# Side chains at a nanobody interface with an MqsA-type zinc finger

The target was a bacterial MqsA-type zinc finger protein, possibly a single domain of it. The site combined a cysteine-bearing loop, neighbouring strands and the start of a helix.

Target sequence: MKYIDEKCAVCGGQMIEKKVEKLLRGGKNMASVNVTAEVCLHCGERFYSPQIIERFEEIELELEREKTQNFQMVGHAFQIAF

Starting nanobody: QVQLVETGGGLVQAGGSLRLSCATSGFTIRDYLLGWYRQAPGKERELVASILPDGRTYYADSVKGRFTISRDNAKNTISLEMNSLKPDDTAVYYCNIRRPDYRYGGNWGQGTQVTVSS

The two are predicted to dock like this:
């Protein structure tokens, strides 16, 4: 558990570095990635490095364009009518 | 190029009010995390108030109920209404604009001095 000296830009709370699951969507596709983020212990907001954000944007585009050949399929998603 | 200019600082007696404004140029503020910070001599810069793109706000305990942050996306301006000012509010006030979810940085103005006399 790594405490961060910088305070949360949203609420001023104490920050910790931890691994989180991020769900990304592009077109009809979704992917889950595990990444390191700074997380506020008070409000829960997440902050990512610029490199990780760039990777998220690349993945979202790959999902939208269905360039998912090298992604591991882990299950199915369903649309439910109400 | 992003530029931030704070205005509205000055000298005011305790109990008085000031309204700080931050004009932004070079892009639209709609999707950014906006904040007001302050720094008194010999102290670290501290977050005073913030507002998220979805409208959620935060206030430091020391200013709750006295300060109000707001944004005007059409005018690209950020405001801090400060009421019931105390000598302890004396500081240089800075506006900050940054992308949500970014670990680092953001853009800072040069600051505007607020001095509260007793």
């Amino acid at each position: 558990m790594k405490y961060i000296d910088e305070k949360c830009a949203v609420c001023g709370g104490q920050m910790i570095e931890k691994k989180v699951e991020k769900l990304l969507r592009g077109g009809k596709n979704m992917a889950s990635v595990n990444v390191t983020a700074e997380v506020c212990l008070h409000c829960g907001e997440r902050f990512y490095s610029p490199q990780i954000i760039e990777r998220f944007e690349e993945i979202e585009l790959e999902l939208e364009r269905e360039k998912t050949q090298n992604f591991q399929m882990v299950g199915h998603a369903f649309q439910i009518a109400f | 190029q992003v530029q931030l200019v704070e205005t509205g600082g000055g000298l005011v007696q305790a109990g008085g009010s000031l309204r700080l404004s931050c004009a932004t140029s070079g892009f639209t503020i709609r999707d950014y995390l906006l904040g007001w910070y302050r720094q008194a001599p010999g102290k670290e810069r501290e977050l005073v108030a913030s507002i998220l793109p979805d409208g959620r706000t935060y206030y430091a305990d020391s200013v709750k109920g006295r300060f109000t942050i707001s944004r005007d996306n059409a005018k690209n301006t950020i405001s801090l209404e400060m009421n019931s000012l105390k000598p302890d509010d004396t500081a240089v006030y800075y506006c900050n604009i940054r992308r949500p979810d970014y670990r680092y940085g953001g853009n800072w103005g040069q600051g505007t001095q607020v001095t509260v006399s007793s």

Structures and effects on binding all came from computational prediction, and none was measured. Numbering runs sequentially along each chain rather than by an antibody scheme. Substitutions were always in the nanobody, and each candidate was compared with the working design, the best up to that point.

## The cysteine loop and the foot of the helix

The first candidate combined Y58N and Y104L. In CDR2, Tyr58 had packed on the target's Val10 and Cys11 and hydrogen-bonded to the Cys11 backbone, while Tyr104 in CDR3 lay against target Pro50. It scored far below the working design and had no reliable pose. Shrinking both side chains may have removed too much contact surface.

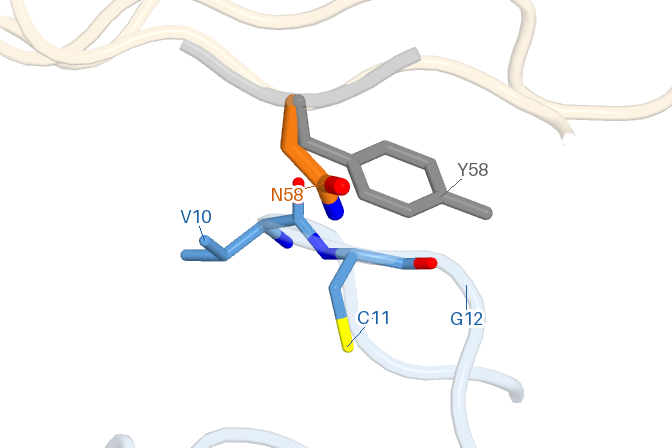
Y58N overlaid on the earlier pose near target Val10, Cys11 and Gly12, with the old side chain gray, the new one orange and target residues blue. Dashes in these pictures mark polar contacts in a single prediction; the text counts only contacts that most of the models share.

Y102G and Y104Q replaced two CDR3 tyrosines that both touched target Pro50, with Tyr102 also reaching Ile53. Predicted binding was greatly reduced, and the model could not place the nanobody confidently. Glycine has no side chain, so this nonpolar patch probably lost its cover.

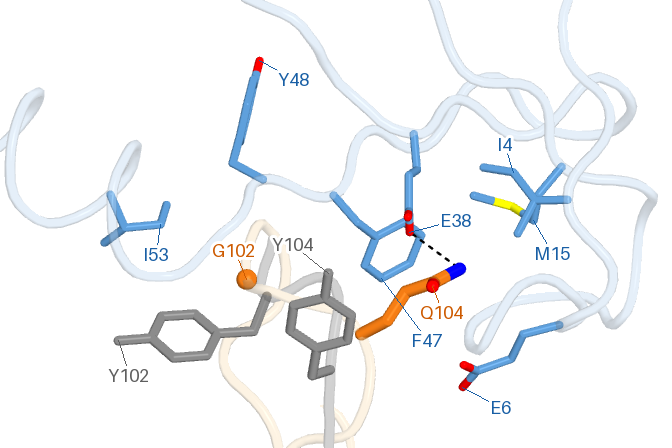
Y102G and Y104Q with target Phe47, Tyr48 and Ile53.

Next came S50D, D101P and Y104H. Ser50 in CDR2 had touched target Val10 and hydrogen-bonded to its backbone. Asp101 in CDR3 sat near target Glu45 and shared a backbone hydrogen bond with Tyr48, and Tyr104 met Pro50. The candidate was predicted to bind far more weakly, with an uncertain pose. A charge beside valine or a backbone stiffened by proline could each have been responsible.

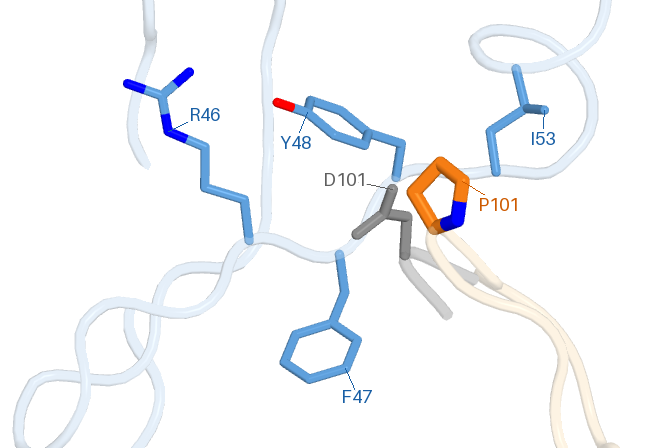
D101P overlaid on the earlier pose near target Arg46, Phe47 and Tyr48.

R98H altered a CDR3 arginine resting on target Ala9, while Y102G removed the ring from Pro50 and Ile53. The pair scored far below the working design and gave no dependable complex. Lost packing on the helix was again a plausible cause.

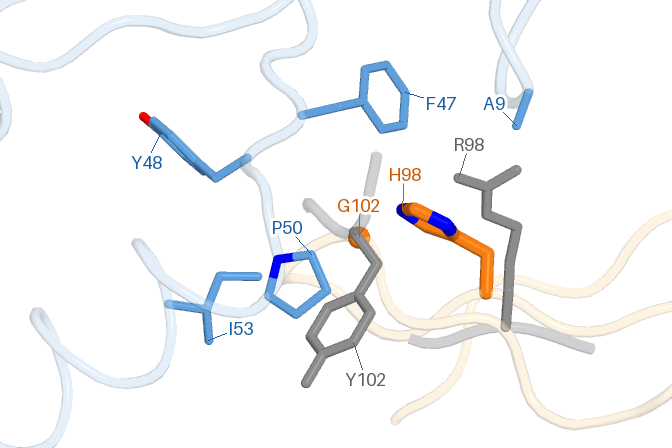
R98H and Y102G overlaid on the earlier pose near target Ala9, Pro50 and Ile53.

## The strands and the charged contacts

L33G and R103G removed two side chains. Leu33 in CDR1 had covered target Ala9 and Val10. Arg103 in CDR3 had packed on target Glu38 and Ser49, with a salt bridge to Glu38 and a backbone hydrogen bond to Tyr48. Predicted binding was sharply reduced, and no clear pose emerged. Two separate patches had presumably been stripped at once.

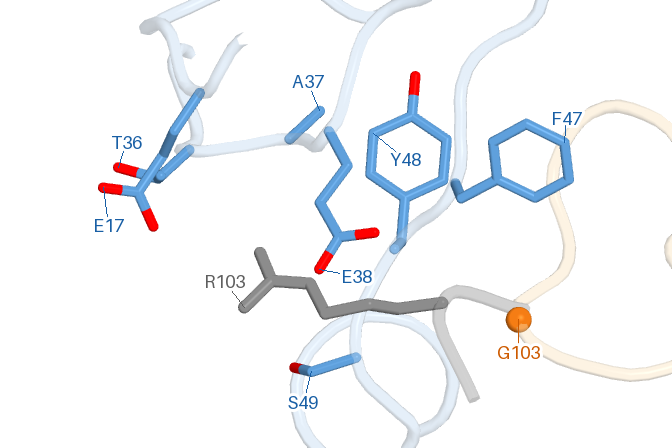
R103G with target Glu38, Phe47, Tyr48 and Ser49.

L33Q, R98K and R99Q changed the leucine on target Ala9 and Val10, the arginine on Ala9, and a CDR3 arginine paired with Glu57. This candidate was predicted to bind much more weakly and could not be placed reliably. Glutamine is more polar than leucine and lacks arginine's charge, and either difference may have mattered.

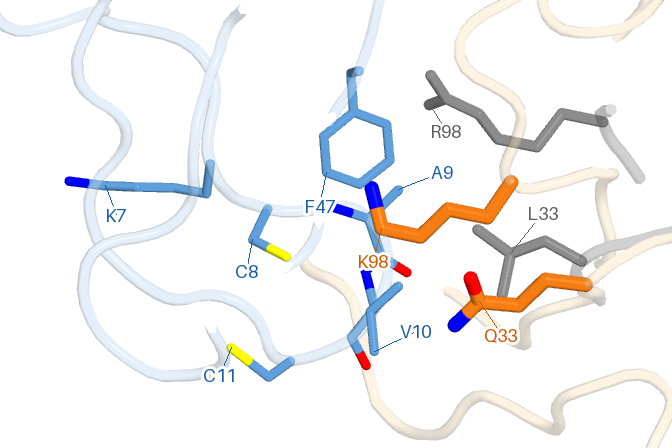
L33Q and R98K overlaid on the earlier pose near target Ala9, Val10 and Phe47.

R99E, Y102G and R103Y replaced the partners of target Glu57, the Pro50–Ile53 patch and Glu38, respectively. The result scored far below the working design, without a trustworthy pose. Removing two positive charges and adding a negative one probably suited this acidic surface poorly.

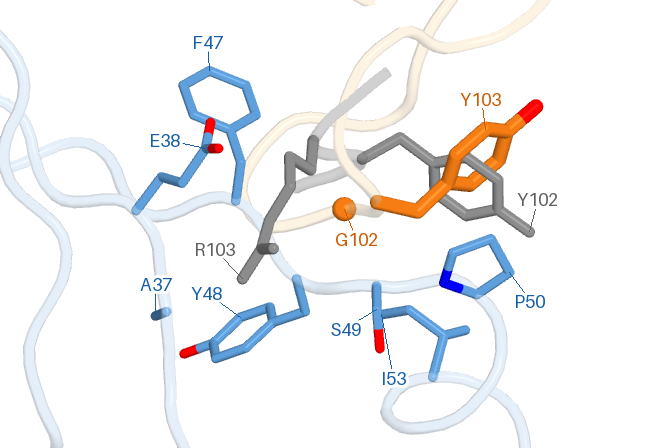
R103Y and Y102G with target Glu38, Tyr48, Pro50 and Ile53.

S50D was then paired with R103I, changing the serine on target Val10 and the arginine bridging to Glu38. Predicted binding was heavily reduced, and the arrangement was uncertain. Isoleucine has neither arginine's reach nor its charge, although the aspartate could equally have been the cause.

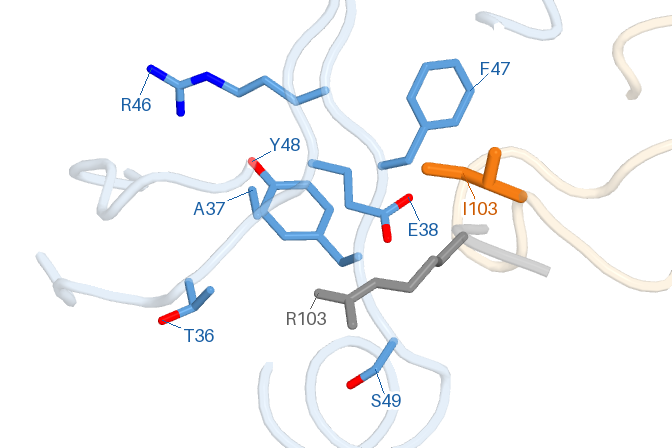
R103I overlaid on the earlier pose near target Glu38, Tyr48 and Ser49.

## CDR2 and CDR3 across the site

Y58H, R98Y and Y104R changed residues lying on target Val10 and Cys11, on Ala9, and on Pro50, respectively. The candidate scored far below the working design. With no credible pose, contacts could not explain why.

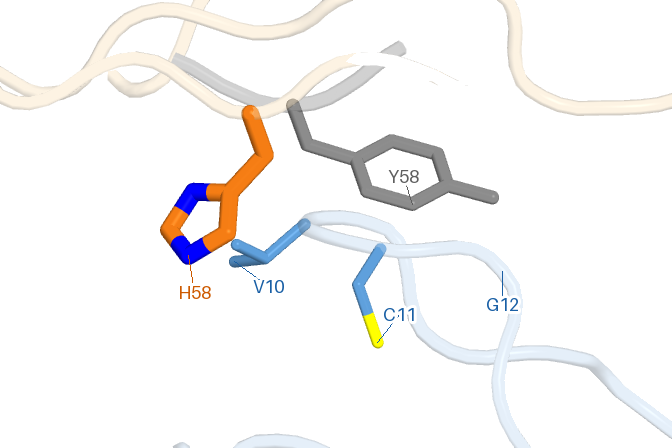
Y58H with target Val10, Cys11 and Gly12.

S50L and Y58P replaced both hydrogen-bonding partners of the target's cysteine loop, and Y102W enlarged the ring on Pro50 and Ile53. Much weaker binding was predicted, with no settled placement. Leucine may have crowded the loop, and proline may have distorted the CDR2 strand.

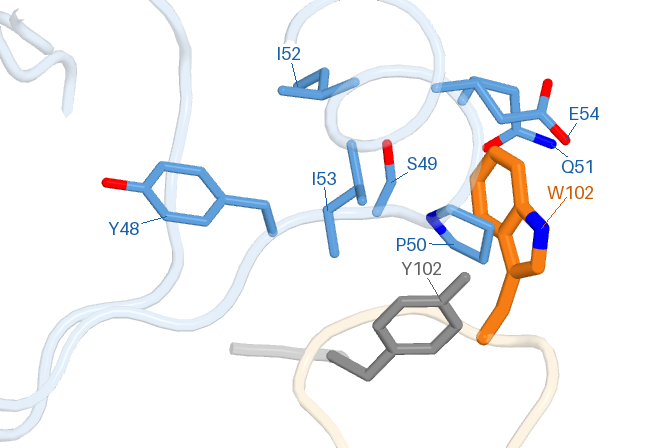
Y102W overlaid on the earlier pose near target Pro50, Ile53 and Glu54.

S50F put a ring where serine had met target Val10, and D101E lengthened the acidic side chain near Glu45. Predicted binding was greatly reduced, and the pose was unreliable. Phenylalanine was perhaps too bulky, while glutamate kept the like charge.

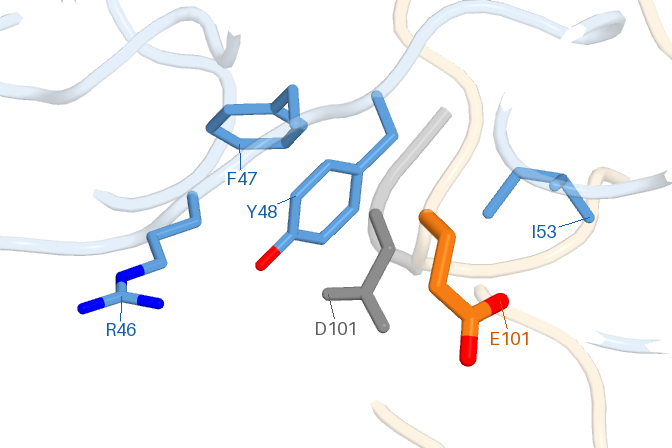
D101E with target Arg46, Phe47 and Tyr48.

R56W replaced a CDR2 arginine salt-bridged to target Glu45, alongside R98D at the Ala9 contact and Y102H at Pro50 and Ile53. This set scored far below the working design and yielded no convincing complex. Another shift toward negative charge may have worked against it.

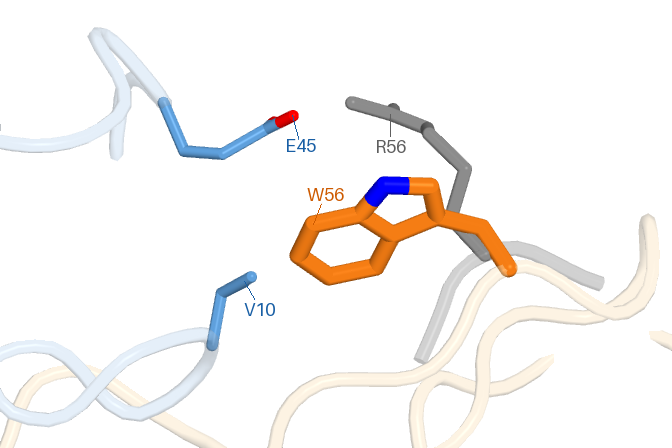
R56W overlaid on the earlier pose near target Val10 and Glu45.

## CDR3 along the target backbone

D101G removed the carboxylate near target Glu45, at a position backbone-bonded to Tyr48, and Y104L replaced the ring on Pro50. The candidate scored above the working design and took its place.

Gly101 kept the backbone bond, while Leu104 packed on target Glu6. The fit at the cysteine loop shifted: Ser50 hydrogen-bonded to the backbone of target Ala9 instead of Val10, and Tyr58 reached Gly12. Leu33 lost target Val10, framework Leu47 lost Cys11, and framework Glu44 came near the like-charged Asp5. Relief of repulsion at position 101 was a plausible benefit, but neither substitution was tested alone.

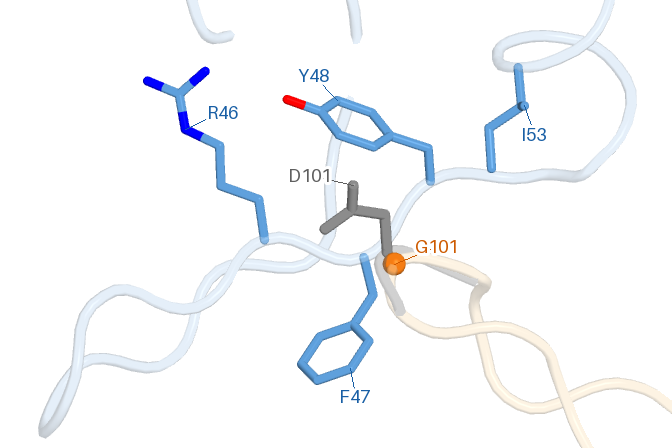
D101G with target Arg46, Phe47, Tyr48 and Ile53.

On this background, Y58N replaced the ring now on target Cys11 and Gly12, and G101A added a methyl group at the backbone contact with Tyr48. Predicted binding was reduced. Asn58 packed on target Val10 and Cys11, and Ala101 retained the hydrogen bond. Less coverage of the loop or less backbone freedom might explain the decline.

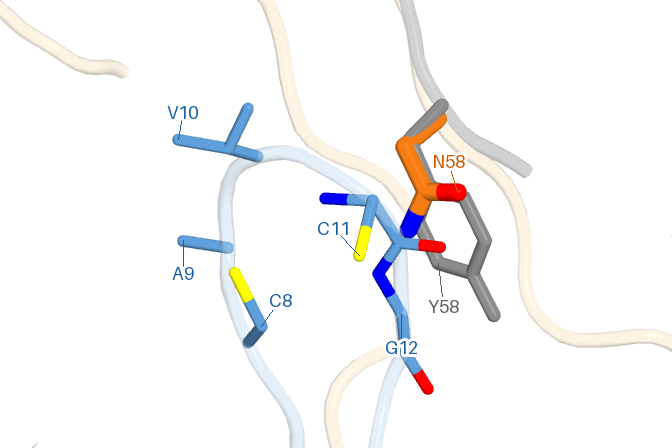
Y58N with target Val10, Cys11 and Gly12.

## The helix face and CDR1

R98V shortened the arginine that now rested on target Phe47, and Y102N shortened the residue on Pro50 and Ile53. The candidate was predicted to bind far more weakly and lacked a dependable pose. The new side chains may have fallen short of their partners.

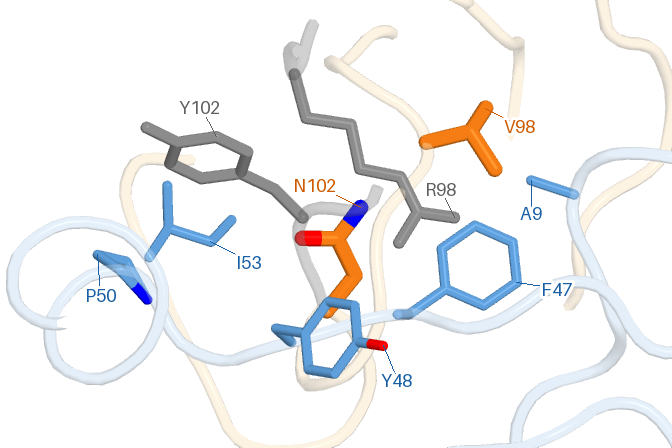
R98V and Y102N overlaid on the earlier pose near target Phe47, Pro50 and Ile53.

L33F enlarged the leucine on target Ala9, while Y102R replaced the ring on Pro50 and Ile53. The pair scored far below the working design, with its placement unresolved. Crowding at the loop or a charge on the nonpolar patch were possible causes.

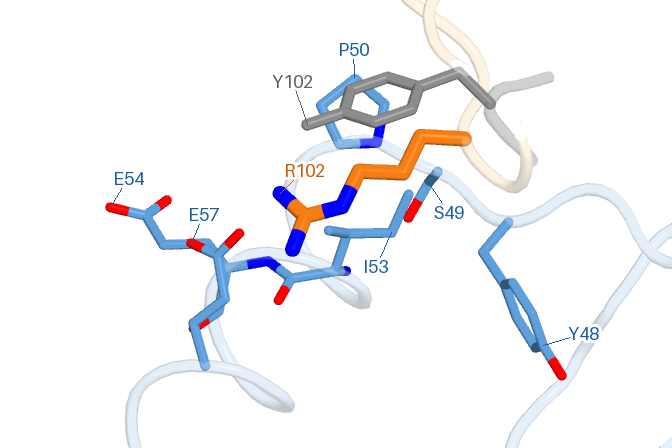
Y102R overlaid on the earlier pose near target Pro50, Ile53 and Glu57.

Y102Q changed the same contact with target Pro50 and Ile53, together with R30S in CDR1 and G105S in CDR3, where neither old residue had touched the target consistently. Predicted binding was improved, and all three were kept.

Gln102 still packed on both helix residues, suggesting that a neutral side chain of sufficient length could stand in for the ring. Neither serine made a lasting contact. Arg99 regained its salt bridge to target Glu57, and Arg98 left Phe47. The gain could not be assigned to any one substitution.

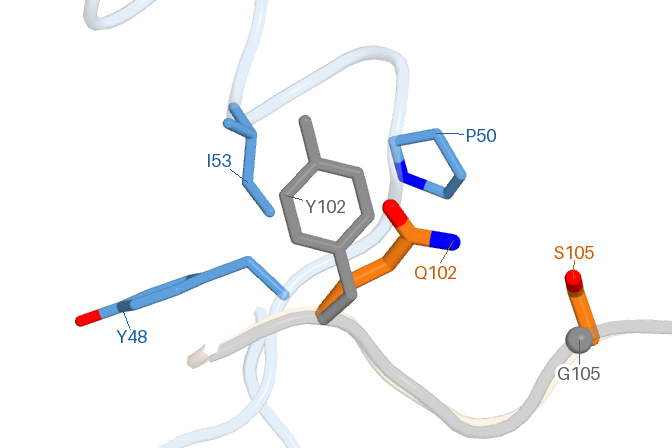
Y102Q and G105S with target Tyr48, Pro50 and Ile53.

## The whole interface

The best design overall carried R30S, D101G, Y102Q, Y104L and G105S. It scored far above the starting nanobody, and its interface was predicted with confidence.

Final nanobody: QVQLVETGGGLVQAGGSLRLSCATSGFTISDYLLGWYRQAPGKERELVASILPDGRTYYADSVKGRFTISRDNAKNTISLEMNSLKPDDTAVYYCNIRRPGQRLSGNWGQGTQVTVSS

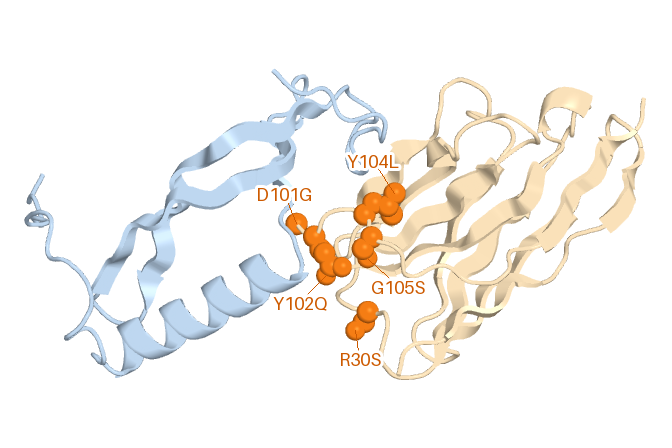
The final complex, with the target pale blue, the nanobody pale orange and side chains differing from the start as orange spheres.

Because substitutions always came in groups, preferences at single positions remained inferences. At the target's Ala9–Gly12 loop, the predictions favored nonpolar packing from nanobody Leu33 and Leu52, a small hydrogen-bonding Ser50 and the broad ring of Tyr58.

In CDR3, they favored Gly101 and Arg103 pairing with the backbone of target Tyr48, with the long Arg103 side chain lying across Glu38, Phe47 and Ser49. They also favored a positive Arg99 facing target Glu57, a neutral Gln102 covering Pro50 and Ile53, and Leu104 against Glu6.

The predictions argued for avoiding added negative charge, bulk or charge at nanobody position 50, proline at 58 or 101, and glycine in place of the packing side chains at 33, 102 and 103.